Q: What part of riboflavin kinase does this nanobody cover? Here are the two starting chains.
Target, riboflavin kinase: MAALSAVCQRSLQALQPPAKLAGTVVHGFGRGSAQLGFPTANLAINWAEQLDTLTDEERDVRRFVDENRTGIYAAWAQVASGADRGVYKVAMSVGWNPHFGDLERKTIEAWLLHDFEADFYDQRLKLVVVGYVRPELKFDSFDELIREIRADGDFCGAALDGHAAWPADAHFAAP
Binder, starting nanobody: EVQLVESGGGLVQAGGSLRLSCVASGITYSLPFMAWYRQPPGNERDWVATIAFGEYAYADSVKGRFTVSRDNAKNTLYLQMNSLEPEDTATYYCWDLQRDIWGQGTLVTVSS

Modelled complex:
């Protein structure tokens, strides 16, 4: 029997205050595959050992991953330097890098709940991370993994309706 | 054009180990959703393992023996295969779920 995969417990545990992050997406997918149905983007994290060599934005991202649990978060995002600069709902993964080579480093992968006309490259991604949704889980099948990832998107989409003031925030207005 | 290139296959004795690599060529790296499949001789492709959103899933037949991982700095997906059995003999393919592209495959033969 698969562990808890059939009914993941999801709630929105709000961050107070929300985390405002920005960084680079080297390659964002503009459209979802048949399996996932929506675009994704990986936020670059500067893992330099000396924090005082980082920009303020890079340091904010490092502080966020250092201070927060892995799992699924709900967020608002903007591809700020791209052609489509709308602010869209996001299911955001904070996860550990695969165990080979970088086991102590986390990743941020945004799952944008909006289809873009094309892939985007070397674009600035801005995020307002509203809350924590669920921890990492282990899954026993491909179908189970895909189903629960889609459910994360559905949950975040609904939950963010209660936090709809953030797209107007000044964080998304600046270039 | 993006291409995925698998390597690391070969002949190995039962009980042995191999590490397969899947390198994305011609792109700047972003491979958040990747899978390994295998095609035994004369059969259809079977799912082996997936990494997505920093989360993992494995087929029952490989749990505890195979580990998927990736190295973002090298744009490479890996499949570490331990305790190999003759039933693991197949051509192994990596699949980019987001772009729906496949590599050309690398043959693994496990002899008794």
């Amino acid at each position: 029997m698969a562990a808890l995969s059939a009914v993941c417990q999801r709630s929105l545990q709000a961050l107070q205050p929300p985390a405002k992050l920005a960084g680079t997406v080297v390659h964002g997918f503009g459209r979802g595959s048949a399996q996932l149905g929506f675009p994704t983007a990986n936020l670059a994290i500067n893992w330099a050992e000396q924090l005082d060599t980082l920009t303020d934005e890079e340091r904010d991202v490092r502080r966020f991953v250092d201070e927060n649990r892995t799992g699924i978060y709900a967020a608002w995002a903007q591809v700020a330097s791209g052609a489509d600069r709308g602010v869209y709902k996001v299911a955001m993964s904070v996860g550990w890098n695969p165990h080979f080579g970088d086991l102590e480093r986390k990743t941020i992968e945004a799952w944008l709940l909006h289809d873009f006309e094309a892939d985007f490259y070397d674009q600035r991604l801005k995020l307002v991370v509203v809350g924590y949704v669920r921890p990492e889980l282990k899954f026993d099948s491909f179908d189970e993994l895909i189903r629960e990832i889609r459910a994360d998107g559905d949950f975040c989409g609904a939950a963010l309706d209660g936090h709809a003031a953030w797209p107007a925030d000044a964080h998304f207005a600046a270039p | 054009e993006v291409q995925l290139v698998e390597s690391g296959g070969g002949l190995v004795q039962a009980g042995g180990s191999l590490r397969l690599s899947c390198v994305a060529s011609g792109i700047t790296y972003s491979l958040p959703f990747m899978a390994w499949y295998r095609q035994p001789p004369g059969n259809e492709r079977d799912w082996v393992a997936t990494i997505a959103f920093g989360e993992y899933a494995y087929a029952d037949s490989v749990k505890g023996r195979f580990t998927v991982s990736r190295d973002n700095a090298k744009n490479t997906l890996y499949l570490q295969m331990n305790s190999l059995e003759p039933e693991d003999t197949a051509t192994y393919y990596c699949w980019d779920l987001q772009r729906d592209i496949w590599g050309q495959g690398t043959l693994v033969t496990v002899s008794s």

A: It covers a largely greasy surface built from strands, a helix and the loops between them, with charged residues around it. Target Leu36, Phe142, Leu145 and Ile149 offer hydrophobic contact, while Glu109, Arg134 and Asp140 offer charge. In the starting model, binder Phe53 in CDR2 lies against target Ser93, Trp111 and Ile149, and binder Glu55 forms a salt bridge with target Arg134. Binder Trp95 and Leu97 in CDR3 meet target Phe142. Binder numbers simply count along the chain. The structures and the effects on binding are all calculated; no experiment stands behind them.

Q: Would you expect Y29R in CDR1, with F53L and G54D in CDR2, to help this binder engage the target?

A: No, together they are predicted to hinder engagement severely, so the parent sequence stays as it is. Before the change, Tyr29 only grazes target Val26, Phe53 makes the contacts described above, and Gly54 sits near target Ser93, Glu109 and Glu136. The variant's placement is too uncertain to read new contacts from. Asp54 would put a negative charge near two target glutamates, which may contribute, but the three changes can't be separated.

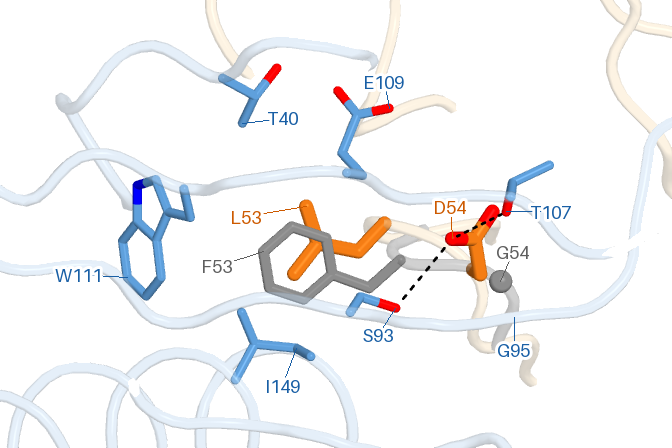
Close-up of F53L and G54D, with old side chains gray, new ones orange and target residues, including Ser93, Glu109 and Trp111, blue. Dashes in these pictures mark polar contacts in a single prediction; the discussion ignores those that don't recur across predictions.

Q: Does combining S30P in CDR1, Y58R in CDR2 and L97Y in CDR3 leave the binding affinity intact?

A: Yes, predicted affinity is about the same, and the parent sequence is kept. Pro30 still sits loosely near target Phe29 and Asn42. Arg58 comes close to target Lys138, a pairing of like charges. Tyr97 keeps target Phe142 and adds Leu36, but the backbone hydrogen bond from residue 97 to target Ser33 is gone. Binder Tyr29 also gains a hydrogen bond to Asn42. Gains and losses may simply offset each other.

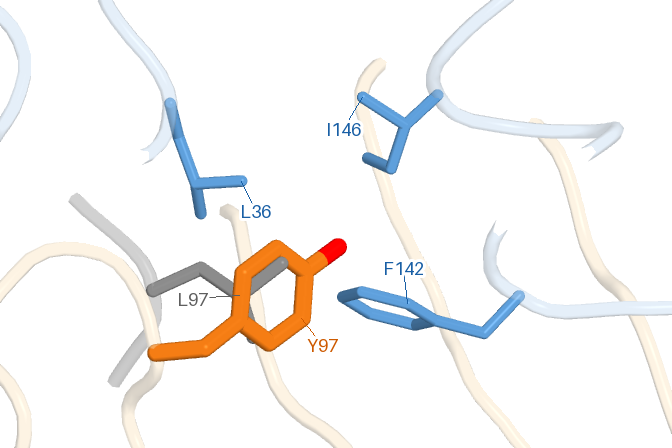
Close-up of L97Y beside target Leu36, Phe142 and Ile146.

Q: Claim: the E55L variant, changed in CDR2, is a better binder than the parent sequence. Agree or disagree?

A: Disagree; it is predicted to be about equal, so Glu55 stays. Glu55 has its salt bridge with target Arg134, a hydrogen bond to the backbone of Leu137 and contact with Phe139. Leu55 gives these up and rests on target Leu145 and Ile149 instead. Greasy contact probably compensates for the lost polar ones.

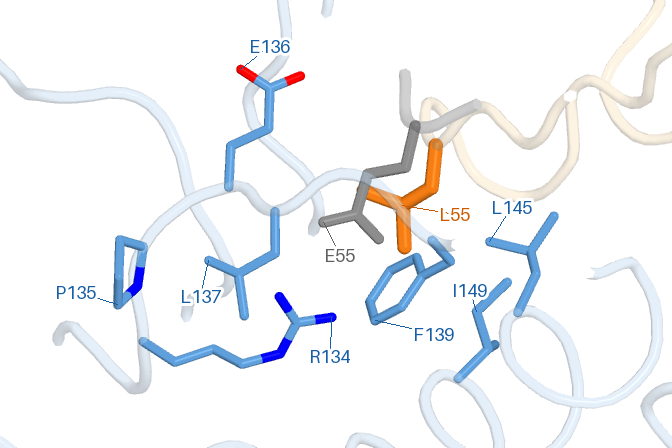
Close-up of E55L with target Arg134, Leu137, Leu145 and Ile149.

Q: Would you expect Y29P in CDR1, with A57V and Y58F in CDR2, to help the binder engage the target?

A: No, the set is predicted to hinder engagement, and the parent sequence stands. Pro29 gains contact with target His27, and Val57 keeps Phe139 and Leu145 while adding Asp140 and Ser141. Phe58, however, loses Tyr58's loose proximity to Phe139 and Asp140. The contacts don't really account for the drop, and nothing here shows which change is responsible.

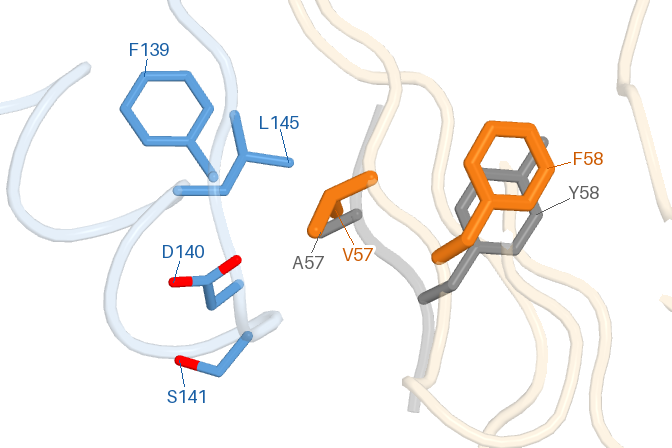
Close-up of A57V and Y58F near target Phe139, Asp140 and Leu145.

Q: Does E55Q leave the binding affinity of the binder intact?

A: No, predicted affinity increases, so E55Q joins the parent sequence. Oddly, the salt bridge to target Arg134 and the hydrogen bond to Leu137 disappear, and Gln55 only loosely approaches a ring of residues including Ile72, Arg134, Glu136 and Leu145. One possible reason is that glutamine stays polar but drops a negative charge that sat close to target Glu136.

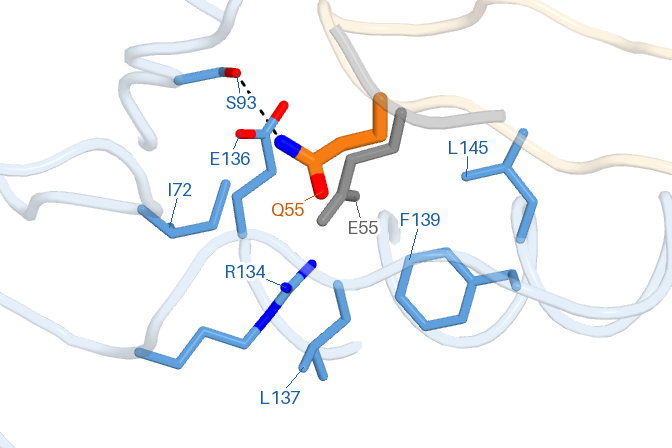
Close-up of E55Q among target Ile72, Arg134, Glu136 and Leu145.

Q: Claim: with Gln55 in place, the F53L variant is a better binder than the parent sequence. Agree or disagree?

A: Disagree; it is predicted to be about equal, and Phe53 remains. Phe53 touches a broad pocket: target Ile72, Ala91, Met92, Ser93, Glu109, Trp111 and Ile149. Leu53 keeps only Glu109, Trp111 and Ile149 from that list, along with the backbone hydrogen bond to Ser93. Gln55 picks up Ile149, while binder Pro32 loses Phe29. Leucine is smaller but still hydrophobic, which probably softens the loss.

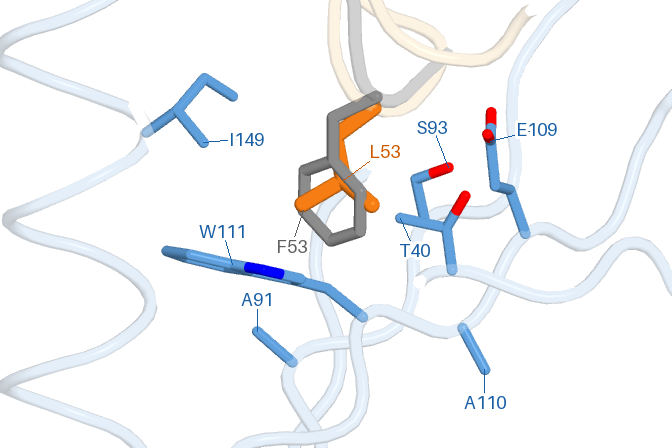
Close-up of F53L in the pocket formed by target Ser93, Glu109, Trp111 and Ile149.

Q: Would you expect Y56H, also in CDR2, to help the binder engage the target?

A: No, engagement is predicted to be essentially unaffected, so Tyr56 stays. Both side chains form a hydrogen bond to the backbone of target Trp96 and touch Pro98. The histidine version loses a backbone-to-backbone hydrogen bond with target Phe139. Keeping the side-chain bond probably helps histidine stand in here.

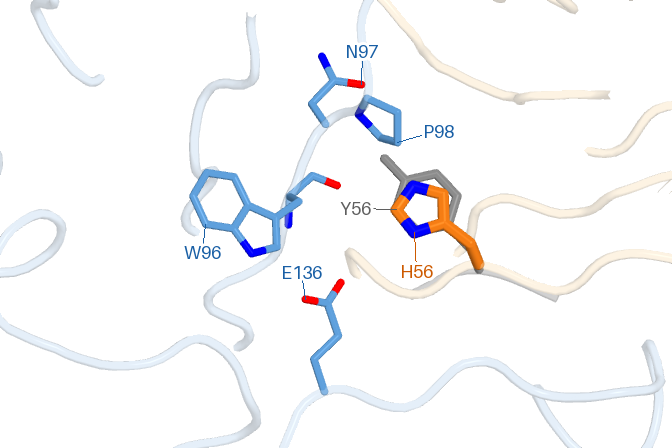
Close-up of Y56H with target Trp96, Asn97 and Pro98.

Q: Does the trio of T28G in CDR1, F53L in CDR2 and L97I in CDR3 leave the binding affinity intact?

A: No, predicted affinity increases, and all three changes enter the parent sequence. Gly28 gives up Thr28's contact with target Tyr121. Leu53 now keeps nearly all of Phe53's neighbors, missing only Met92. Ile97 holds target Phe142 and adds Gln35, and binder Phe33 gains Trp111. F53L alone was about neutral in this same parent, so the gain may come from the other two changes or from the combination; the trial can't say which.

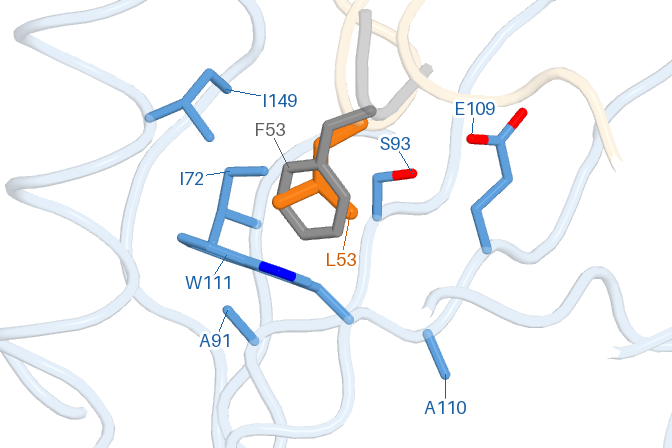
Close-up of F53L with target Ile72, Ser93, Trp111 and Ile149.

Q: Claim: the variant with G28S and F33H in CDR1 and A57E in CDR2 is a better binder than the parent sequence. Agree or disagree?

A: Disagree; it is predicted to bind far worse, and the parent sequence is unchanged. Ser28 has no steady contact. His33 keeps target Leu36 and Thr40, gaining a hydrogen bond to Thr40 but losing Trp111. Glu57 adds contact with target Lys138 and a hydrogen bond to the backbone of Phe139. Those gains don't explain so large a fall. A more polar side chain at 33 may suit this greasy patch poorly, but the changes came together.

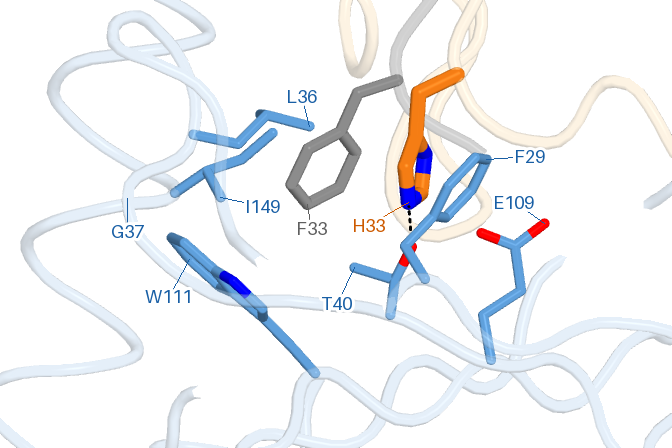
Close-up of F33H near target Leu36, Thr40 and Trp111.

Q: Would you expect L53Y to help the binder engage the target?

A: Yes, it is predicted to help, and Tyr53 is carried forward. Leu53 sits against target Ile72, Ala91, Ser93, Glu109, Trp111 and Ile149. Tyr53 keeps Trp111 and Ile149, reaches Leu36, Phe38 and Thr40, and forms side-chain hydrogen bonds to the backbones of Leu36 and Phe38. The backbone hydrogen bond to Ser93 survives. Tyrosine probably suits the site because it pairs an aromatic ring with a polar hydroxyl.

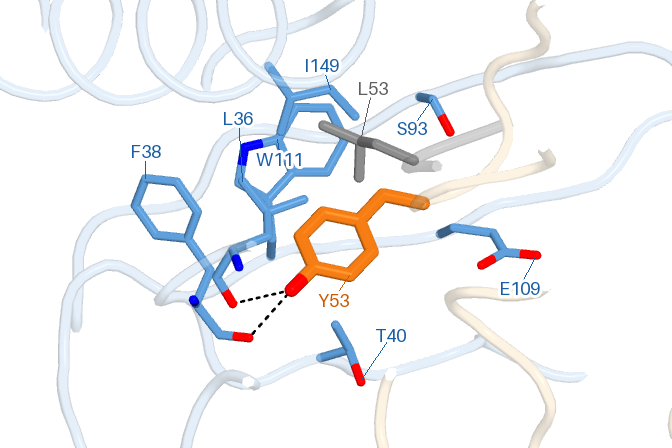
Close-up of L53Y with target Leu36, Phe38, Thr40, Trp111 and Ile149.

Q: Does a set of three CDR2 changes, Y53W, Q55E and A57F, leave the binding affinity intact?

A: No, predicted affinity drops sharply, so none is kept. In the parent sequence, Tyr53 has the contacts just described, Gln55 hydrogen-bonds target Arg134 and Asp152, and Ala57 touches Phe139 and Leu145. The variant has no reliable modelled placement, so its own contacts can't explain the loss. Glu55 would bring a negative charge back near target Asp152, a possible but unproven part of the problem.

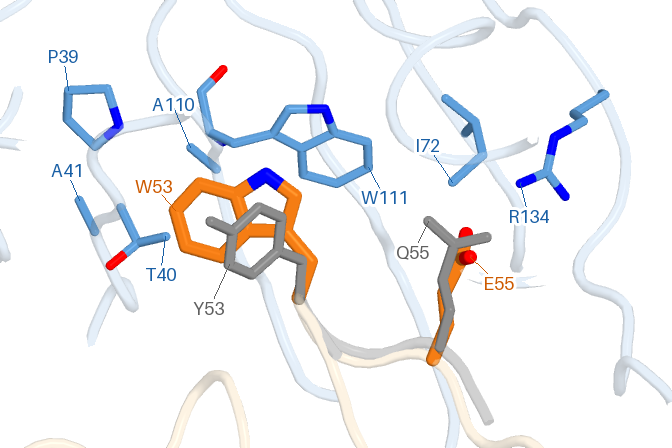
Close-up of Y53W and Q55E, laid onto the earlier design's pose, with target Ile72, Trp111 and Arg134.

Q: Claim: the variant with P32I and F33L in CDR1 and T50N in CDR2 is a better binder than the parent sequence. Agree or disagree?

A: Disagree; it is predicted to bind far worse, and the parent sequence stays. Ile32 trades target Phe29 for Ala41. Leu33 keeps Leu36 but loses Gln35, Phe142 and Ile146. Asn50 keeps Phe142 and loses Leu145. Binder Tyr53 also loses both side-chain hydrogen bonds. Leucine's smaller, non-aromatic side chain may fill the space at 33 less well, though the trial doesn't isolate it.

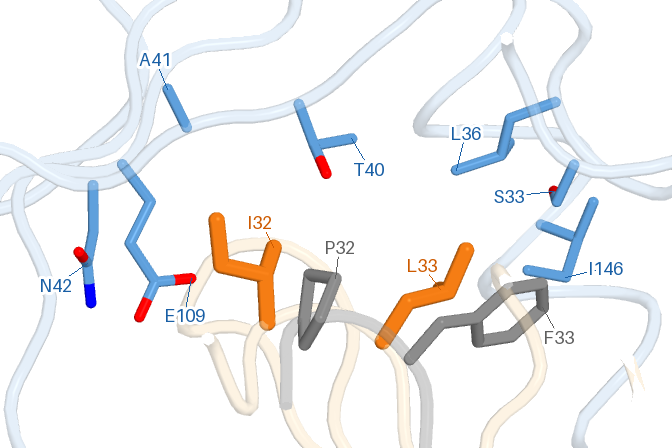
Close-up of P32I and F33L with target Leu36, Thr40, Ala41 and Ile146.

Q: Would you expect P32A in CDR1, with G54S and Y56F in CDR2, to help the binder engage the target?

A: No, they are predicted to hinder engagement severely, and all three are dropped. Ala32 loses target Phe29 and Thr40. Ser54 gains contact with Gly95 and a hydrogen bond to the backbone of Trp96. Phe56 touches Pro98 but, lacking a hydroxyl, can't keep Tyr56's side-chain hydrogen bond to Trp96. That loss and the smaller side chain at 32 may both matter; their shares are unknown.

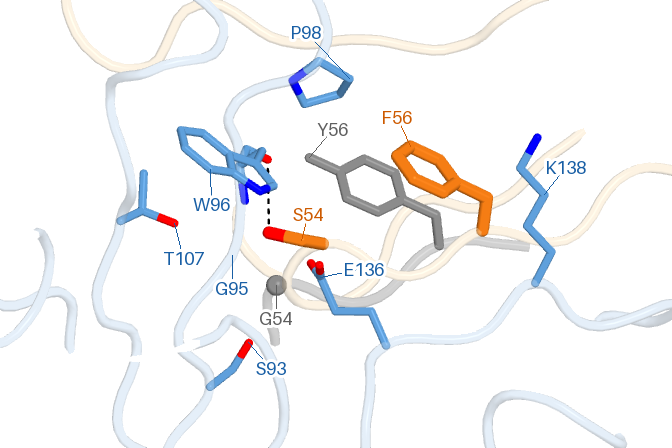
Close-up of G54S and Y56F with target Gly95, Trp96 and Pro98.

Q: Does Y56H, now tried with Tyr53 present, leave the binding affinity of the binder intact?

A: No, predicted affinity drops, so Tyr56 stays. This time His56 keeps the backbone hydrogen bond with target Phe139 but loses the side-chain one to the backbone of Trp96. Tyr53 also loses its contact and hydrogen bond with Leu36, and Gln55 loses Ile72. When histidine replaced Tyr56 earlier, the Trp96 bond survived and the prediction barely moved, so that bond may be what matters.

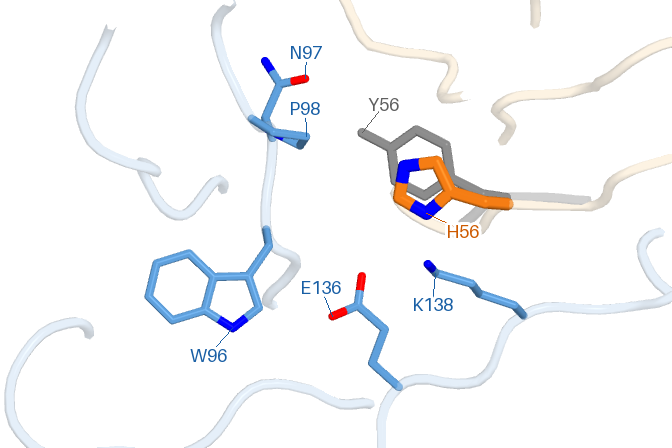
Close-up of Y56H with target Trp96, Asn97 and Pro98.

Q: Claim: the Y53W variant, with nothing else changed, is a better binder than the parent sequence. Agree or disagree?

A: Disagree; it is predicted to bind far worse, and Tyr53 is retained. Trp53 touches more of the pocket, including target Ile72, Ala91, Met92, Glu109 and Asp152, and hydrogen-bonds the backbone of Glu109. But it leaves Leu36, Phe38 and Thr40, along with the two side-chain hydrogen bonds there, and binder Phe33 loses Gln35 and Phe142. The bulkier ring probably costs more in displaced contacts than it gains.

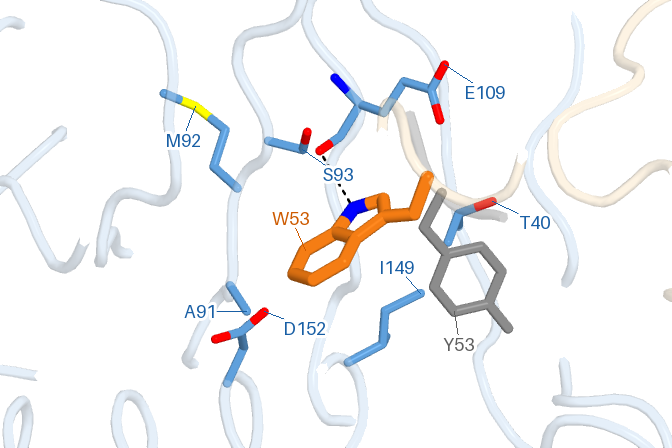
Close-up of Y53W with target Ser93, Glu109, Ile149 and Asp152.

Q: Which design ends up best?

A: The parent sequence carrying T28G, F53Y, E55Q and L97I relative to the start. It is predicted to be far better than the starting nanobody, with a confidently modelled interface.
Best design: EVQLVESGGGLVQAGGSLRLSCVASGIGYSLPFMAWYRQPPGNERDWVATIAYGQYAYADSVKGRFTVSRDNAKNTLYLQMNSLEPEDTATYYCWDIQRDIWGQGTLVTVSS

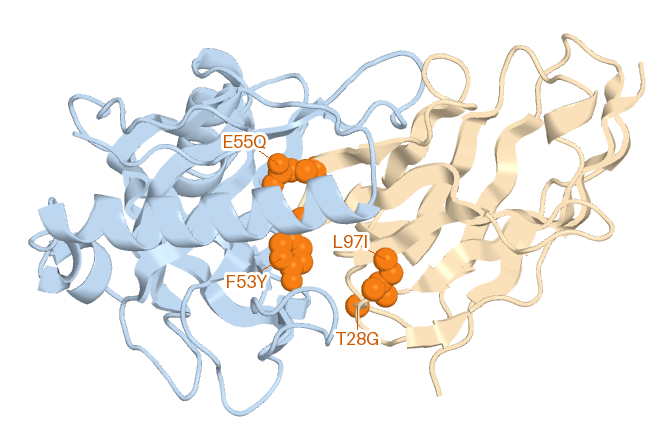
The whole final complex, target pale blue and binder pale orange, with side chains that differ from the start shown as orange spheres.

Q: So what does this target want from a binder?

A: The predictions favor a CDR2 centered on residue 53. Tyrosine does best there, joining aromatic contact to hydrogen bonds with the backbones of target Leu36 and Phe38. Phenylalanine and leucine are roughly interchangeable, while tryptophan alone is strongly disfavored. At 55, a polar, uncharged glutamine is favored over glutamate; leucine only matches glutamate. At 56, keep tyrosine for its link to Trp96, since histidine ranges from neutral to harmful depending on its surroundings.

Other lessons are softer because the changes came in groups. Phe33 and Pro32 in CDR1 lie against Leu36, Phe142, Phe29 and Thr40, and every set replacing them fares far worse. The same caution applies to Gly54, and to Ala57, where larger side chains appear only in losing sets. In CDR3, Ile97 offers a compact greasy contact with Phe142, but its benefit is never isolated from Gly28. At the edges, Lys63 pairs with target Asp140 and Arg70 with Glu109; neither was varied, but the charges match well. Overall, the predictions advise against extra bulk at 53 and against assuming that more contacts mean better binding.